# A minibinder against a short-chain dehydrogenase

A loop tryptophan marks this site on a short-chain dehydrogenase, where a proline, a leucine and an adjoining helical face extend a largely nonpolar surface. Every judgment of binding here came from scoring predicted structures, so both structures and outcomes were computed, not measured.

Target sequence: MPRTVVIGGVGPTTGASLARRFAEEGDQVALWARSNGFTDRLAEDLRAETAGDVGAVQVDVTDPEAVRDGVSAVNDLFGTVDVYVHNTPAPGWSGPLDSDPEELATTLDTVCYGFTLVVDELLADLREDGGTVILNTGDFARWIAREMAAQLAPEGVHVAHVFIDGRVNSESIPDEIPDEKRADPDVLAEEFLHLVEQDRDAWSFDVDFRPWGDDAFRTWR

Starting 86-residue binder: NKLYKYLLRLFFKFKKEFAKFKKDLRKEFPDDDDDDVKKKAKKLDDNFEPVKDAFKQFMVERLGFDPDEVDDILKNYDEDDVDDLS

Predicted structure:
């Protein structure tokens, strides 16, 4: 049976590359976003271009009823969910002088609360055959993923936290930023597939990806 | 549900980061005069209140905590105390 993958928070860069990579594997992929314009077009393109089946579902992950309805919609389309990737936008941490409290409040809601709502709704599916949950929202929510891992790993569910530090390549990146400081979202998507396919005798939990030219490598001394 | 304990640890990490940055302003900005340091110190204090308010609002509105209990926890506890909360 093909694997069923839900991606929470699908936009044009990392989310789209994840969707494509899983669809190319022959998976059934549900694209979650708060609006359907981009995701409807992406689903149509991926159904035409890959072996996978792809559907768009409108879901606000901070709304419990929307999450319940969204999971029901995926179950109707594709059956039991095997993989959940939480990929909602998270504001970067700019340090204490430049922090924006509205961005923090939004992040608590969409990342911490939304991730918990979705995983709770998916528990029965994930437990059925040993599912995978990936939290990909930055360093902010690692602690939530750790708690989930402690609860779910004994039940055969792989929980991983991914931190992508640096600039993910997109049209919005200024042209003067060198190629070596840009993370390739298609290369990153391959690594997410690897996490999903890891043997349970050697699961990763906390994974940090950076392009080789990232400034962080110059400051870790 | 242990979500609130992880959020509290995160809050206390922010609190500690603000305090450390405030303490280290001269090291971070060695060319600042006293007035510049004073302005940055005030900005740090002003920026921390909305951070605290965001965590409180989330714990009260999404997790159903009593507002006065949250105020006490955020004021009087640190990350080492979180496991002792019931």
């Amino acid at each position: 049976m093909p694997r069923t993958v839900v991606i929470g928070g699908v936009g044009p860069t990392t989310g789209a590359s994840l969707a494509r990579r899983f669809a190319e594997e022959g998976d059934q992929v549900a694209l979650w976003a708060r609006s359907n314009g981009f995701t409807d077009r992406l689903a149509e393109d991926l159904r035409a271009e890959t072996a996978g089946d792809v559907g768009a579902v409108q879901v606000d992950v901070t709304d419990p009823e929307a999450v319940r309805d969204g999971v029901s919609a995926v179950n109707d389309l594709f059956g039991t969910v095997d993989v959940y990737v939480h990929n909602t936008p998270a504001p970067g941490w700019s340090g204490p002088l430049d922090s924006d409290p509205e961005e923090l409040a939004t992040t608590l809601d969409t990342v911490c609360y939304g991730f918990t709502l979705v995983v709770d709704e998916l528990l029965a599916d994930l437990r059925e055959d040993g599912g995978t949950v990936i939290l990909n929202t930055g360093d902010f929510a690692r602690w939530i993923a750790r708690e989930m891992a402690a609860q779910l790993a004994p039940e055969g569910v792989h929980v991983a936290h991914v931190f992508i530090d640096g600039r993910v390549n997109s049209e919005s990146i200024p042209d003067e930023i060198p190629d070596e400081k840009r993370a390739d979202p298609d290369v990153l998507a391959e690594e997410f597939l690897h996490l999903v396919e890891q043997d349970r005798d050697a699961w990763s939990f906390d994974v940090d990806f950076r392009p080789w030219g990232d400034d962080a490598f110059r400051t870790w001394r | 549900n242990k979500l609130y304990k992880y959020l509290l640890r995160l809050f206390f990490k922010f609190k500690k980061e603000f305090a450390k940055f405030k303490k280290d302003l001269r090291k971070e900005f060695p060319d600042d005069d006293d007035d510049d340091v004073k302005k940055k110190a005030k900005k740090l204090d002003d920026n921390f209140e909305p951070v605290k308010d965001a965590f409180k609002q989330f714990m009260v509105e999404r997790l159903g905590f009593d507002p006065d209990e949250v105020d006490d926890i955020l004021k009087n506890y640190d990350e080492d105390d979180v496991d002792d909360l019931s």

The binder's first helix lay across target Trp93, Phe140 and Trp143. Its second ran from the target's Pro96–Leu97 loop along the helix bearing Leu104, Asp109 and Tyr113. Each mutant was made from, and compared with, the best design so far, called the template.

## Along the target's Pro101–Thr116 helix

The sequence containing L3Y was predicted to bind the target about as tightly as the starting design. Binder Leu3, early in the first helix, had rested against target Thr116. Tyrosine kept that contact and reached Met148 as well, but the extra reach brought no evident benefit, and the template stayed.

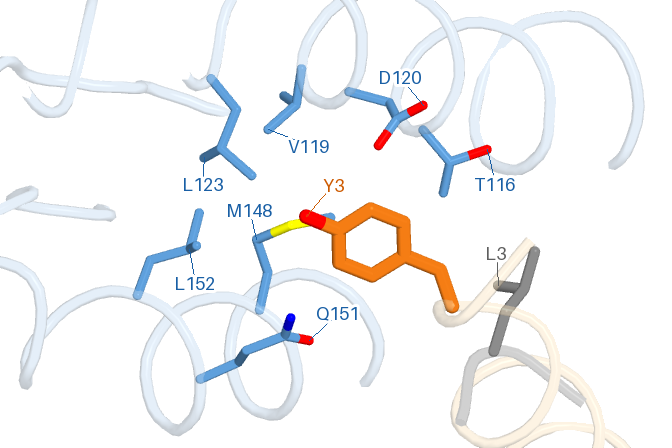
L3Y near target Thr116 and Met148, with the old side chain gray, the new one orange and target residues blue. In every panel, a dashed line is a polar contact in that particular model; a bond that most other predictions lack is treated as absent in the text.

Upon A54G and R62Y together, the complex was predicted to form less readily. In the binder's second helix, Ala54 had touched target Ala105, while Arg62 had formed a salt bridge with Asp109 and leaned on Tyr113. The mutant could not be docked with confidence. Glycine removes a methyl group and tends to loosen helices, and tyrosine cannot supply the charge, so either could have been responsible.

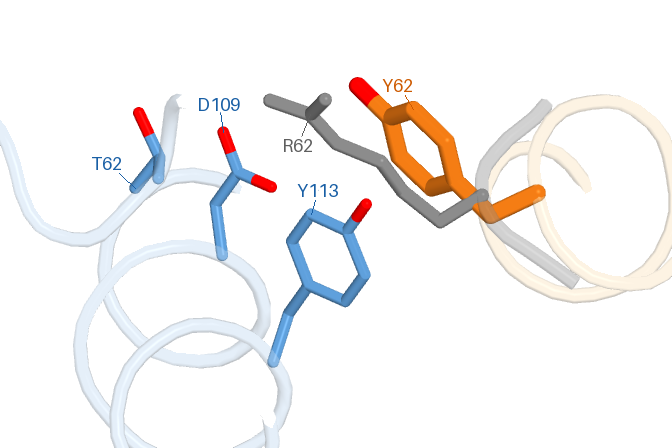
R62Y, overlaid on the template's pose, beside target Thr62, Asp109 and Tyr113.

If the binder carried A54V alone, its complex was expected to form far more readily. Where alanine had met only target Ala105, valine also reached Pro101 and Leu104. Its branched side chain probably filled nonpolar space that a methyl group had left open. Binder Asn47 also came against target Ser99, while Leu3 left Thr116 and Leu7 left Cys112. This mutant became the template.

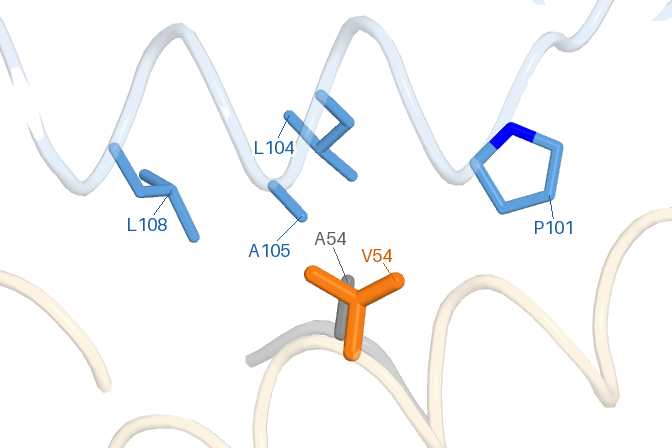
A54V among target Pro101, Leu104, Ala105 and Leu108.

## Around target Glu147 and the polar contacts of the second helix

Y6M came out as likely on par with the template in predicted binding. Binder Tyr6, in the first helix, had lain against target Glu147 and hydrogen-bonded to it. Methionine gave up the bond but stayed against Glu147 and added Ile144, perhaps an even exchange of polar for nonpolar contact. It was not kept.

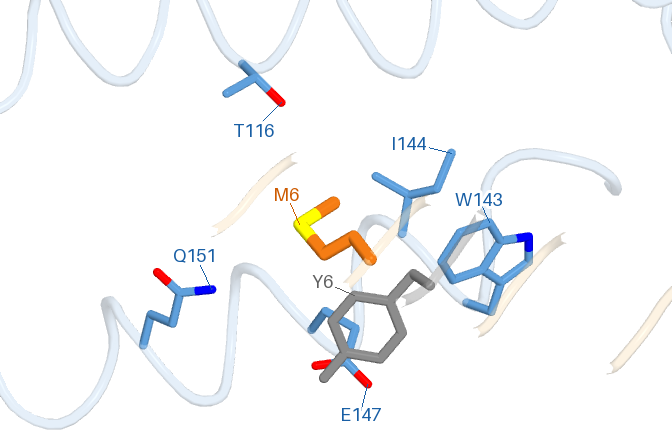
Y6M near target Trp143, Ile144 and Glu147.

With N47S and R62Q, the binder was predicted to grip the target far worse. Binder Asn47 had hydrogen-bonded to the backbone of target Pro96 and Leu97, and Arg62 had paired with Asp109. No reliable pose emerged. Serine may be too short to reach the loop, and glutamine lacks arginine's charge. Both mutants that replaced Arg62 fared poorly, but each carried a second mutation, so the salt bridge's importance remained an inference.

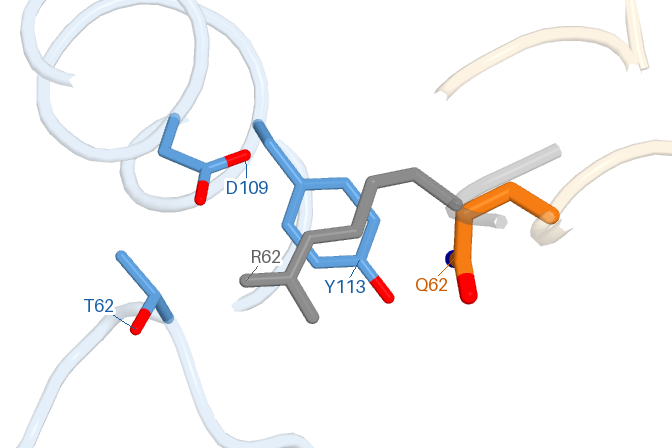
R62Q, superimposed on the template's pose, near target Thr62, Asp109 and Tyr113.

## Binder positions away from the target

When D34S was modeled, the complex was destabilized. Neither aspartate nor serine at this position in the binder's second helix touched the target consistently. Among other shifts, binder Phe29 lost target Leu97 and Asn47 lost Ser99. An indirect effect on the binder's shape is possible, but the contacts did not establish a cause.

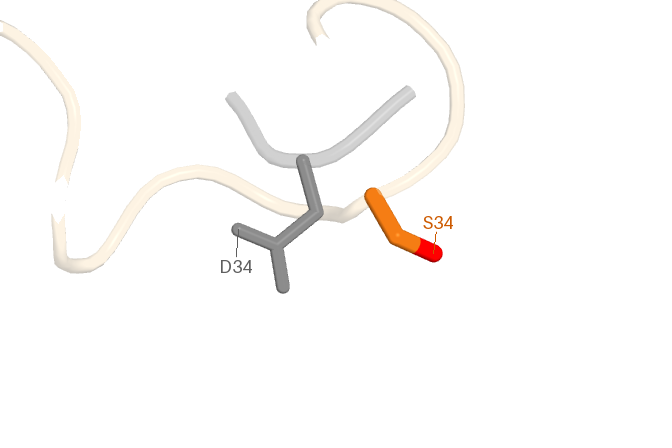
D34S, with the old binder overlaid on the new pose and no target residue near enough to draw.

The sequence containing D71Y bound with essentially unchanged tightness in the prediction. This position, in the binder's third helix, made no lasting target contact with either side chain. Binder Lys2 picked up a hydrogen bond to target Gln151 and Leu3 regained Thr116, to no net advantage. The A54V template remained.

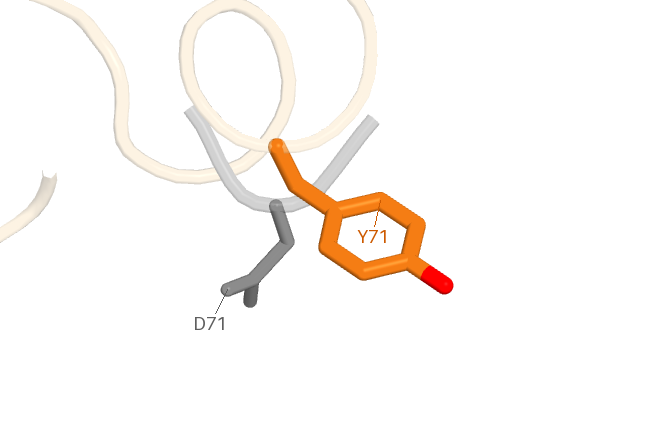
D71Y, with no target residue close enough to show.

## From target Tyr113 to Trp93

Upon L3Y and F58H together, the modeled complex formed more readily. In this template, binder Leu3 had touched target Tyr113 and Ile144. Tyrosine kept both, added Cys112 and Thr116, and hydrogen-bonded to the backbone of Tyr113. On the second helix, histidine preserved Phe58's contacts with target Leu108 and Tyr113 while adding a hydrogen bond to Asp109. Binder Arg62 also bonded to the backbone of target Thr62.

Both new rings could pack and donate a hydrogen bond, which plausibly suited this partly polar patch. L3Y alone had been neutral, but before A54V and with different neighbors, so neither mutation could take sole credit. Both were carried forward in the new template.

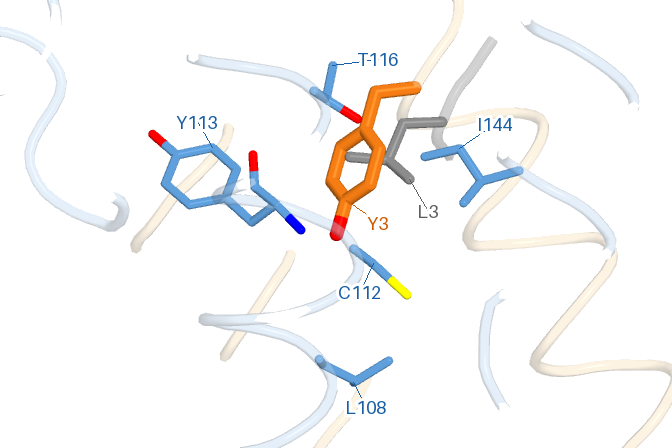
L3Y among target Leu108, Cys112, Tyr113, Thr116 and Ile144.

If the binder carried V51T, its complex was expected to form far less readily. Val51, on the second helix, had packed against target Trp93 and Leu104, whereas threonine held no stable contact. The pose shifted: binder Tyr3 left Cys112 and Tyr113 for Asp120 and Met148, and Lys2 approached the like-charged target Arg127. Threonine is nearly valine's shape, so the likely problem was placing a hydroxyl against a hydrophobic surface.

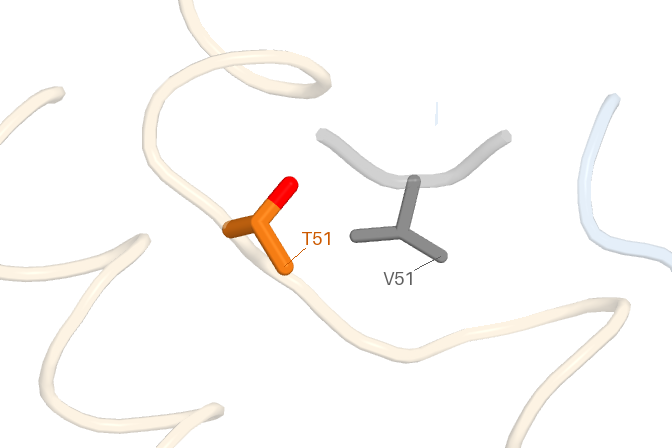
V51T, with the old binder overlaid on the new pose and no target residue within drawing range.

## Along the binder's first helix

K13R with K20D was likely level with the template in computed binding. Binder Lys13 had only grazed target Trp143, and arginine packed against it, as its flat guanidinium group often does with aromatic rings. Position 20 stayed clear of the target as either residue. The pair was not adopted.

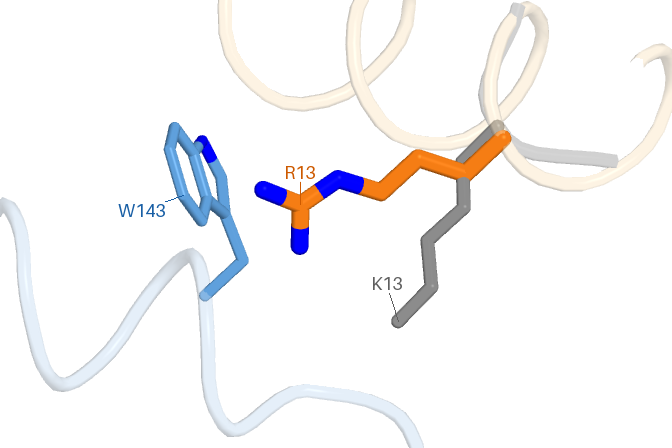
K13R beside target Trp143.

With K22Y, the binder was predicted to grip the target worse. Neither residue at position 22 engaged the target steadily. Binder Glu17 gained a hydrogen bond to target Trp93, but Phe29 and Lys40 lost Leu97, and Asn47 lost Ser99. As with D34S, packing against this loop thinned, though the contacts did not reveal why.

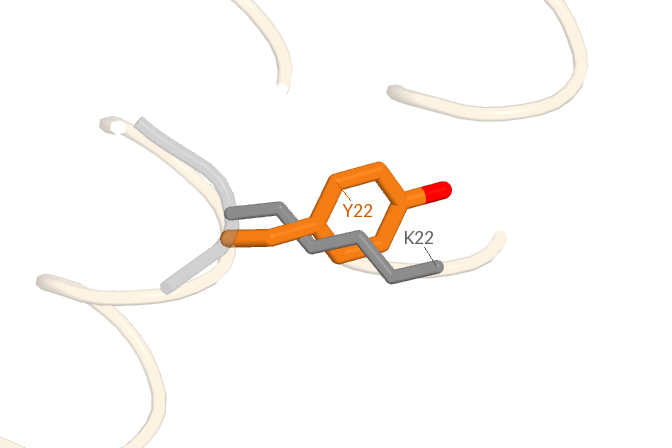
K22Y, with no target residue near enough to appear.

## Around target Leu97, Leu104 and Trp143

When K43F and F55W were modeled, the complex was destabilized. On the binder's second helix, Phe43 still touched target Leu97 but could not make Lys43's hydrogen bond to its backbone. Trp55 kept Phe55's contact with Leu108 and added Leu104. Meanwhile binder Asn47 lost its bond to Leu97, and His58 its bond to Asp109. The added bulk may have cost polar contacts, though the two mutations could not be separated.

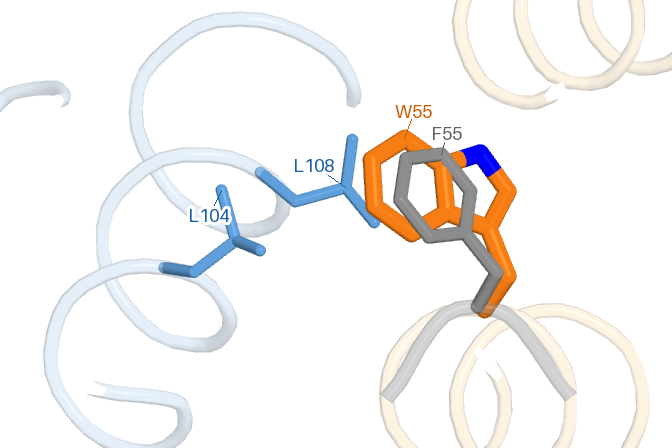
F55W against target Leu104 and Leu108.

The sequence containing F14I and M59I was predicted to bind about as tightly as the template. Binder Phe14 had contacted target Trp93, Leu104 and Phe140, and the smaller isoleucine retained all but Leu104. Position 59 had no steady contact before or after. The bond from binder His58 to Asp109 also disappeared, suggesting that it was not indispensable. The template stood.

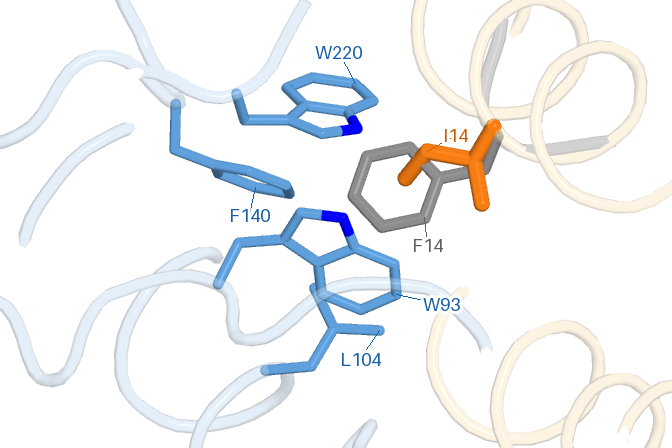
F14I near target Trp93, Leu104 and Phe140.

Upon Y6M and D72Y, the modeled complex formed as readily as before. Binder Tyr6 had by now settled on target Trp143 and Ile144, hydrogen-bonding to the latter's backbone. Methionine touched Glu147 instead, and binder Arg9 gained a salt bridge to that glutamate, possibly compensating. Position 72, in the third helix, remained out of steady contact. Neither mutation was kept.

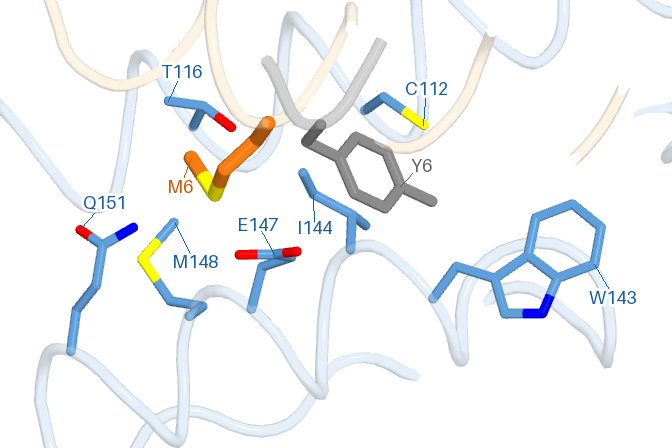
Y6M near target Trp143, Ile144 and Glu147.

If the binder carried K13R alone, its complex was expected to form about as readily as the template's. Arginine again turned a glancing contact with target Trp143 into closer packing, and again the added contact brought no clear gain. The template was unchanged.

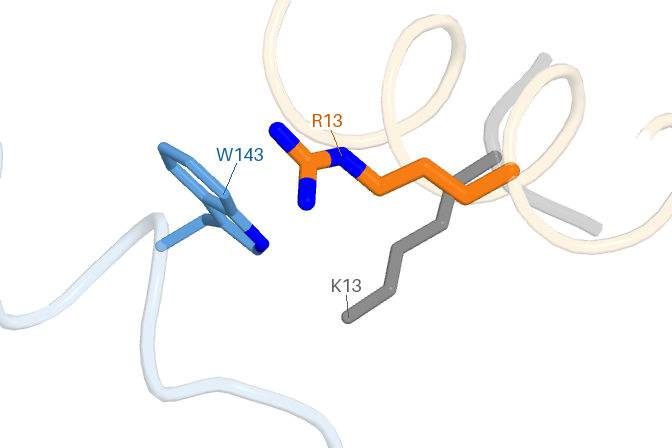
K13R on its own, next to target Trp143.

## The complete interface

The best design carried L3Y, A54V and F58H. It had a confidently modeled interface and was predicted to bind far better than the starting design.

Final sequence: NKYYKYLLRLFFKFKKEFAKFKKDLRKEFPDDDDDDVKKKAKKLDDNFEPVKDVFKQHMVERLGFDPDEVDDILKNYDEDDVDDLS

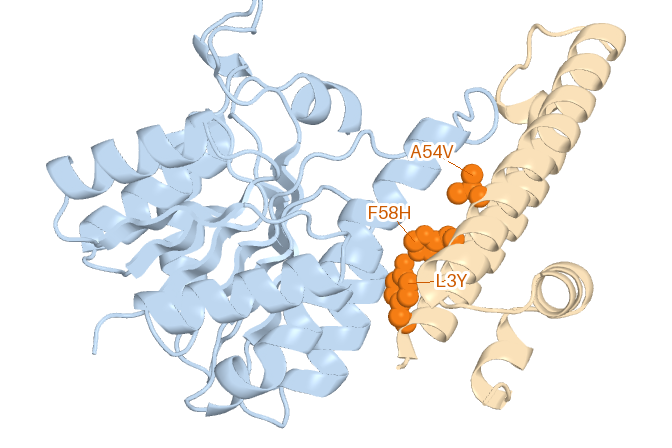
The final complex, with the target pale blue, the binder pale orange and the side chains that differ from the start as orange spheres.

The predictions favored nonpolar packing around target Leu104. Binder Val54, reaching Pro101, Leu104 and Ala105, gave the clearest gain, and Val51 needed to stay hydrophobic against Trp93 and Leu104. Around target Asp109 and Tyr113, they favored Tyr3 and His58 as a pair, rings that both pack and hydrogen-bond, probably supported by a positive charge at 62.

At the target's Pro96–Leu97 loop, the models favored keeping binder Lys43 and Asn47 as donors to the backbone, amid packing from Phe18, Phe21, Phe29 and Leu44, although none was tested alone. Positions 6, 13 and 14 tolerated the similar or nonpolar replacements tried. The predictions argued against a hydroxyl at 51, combined bulk at 43 and 55, and assuming that positions outside the interface, such as 22 and 34, are free to change.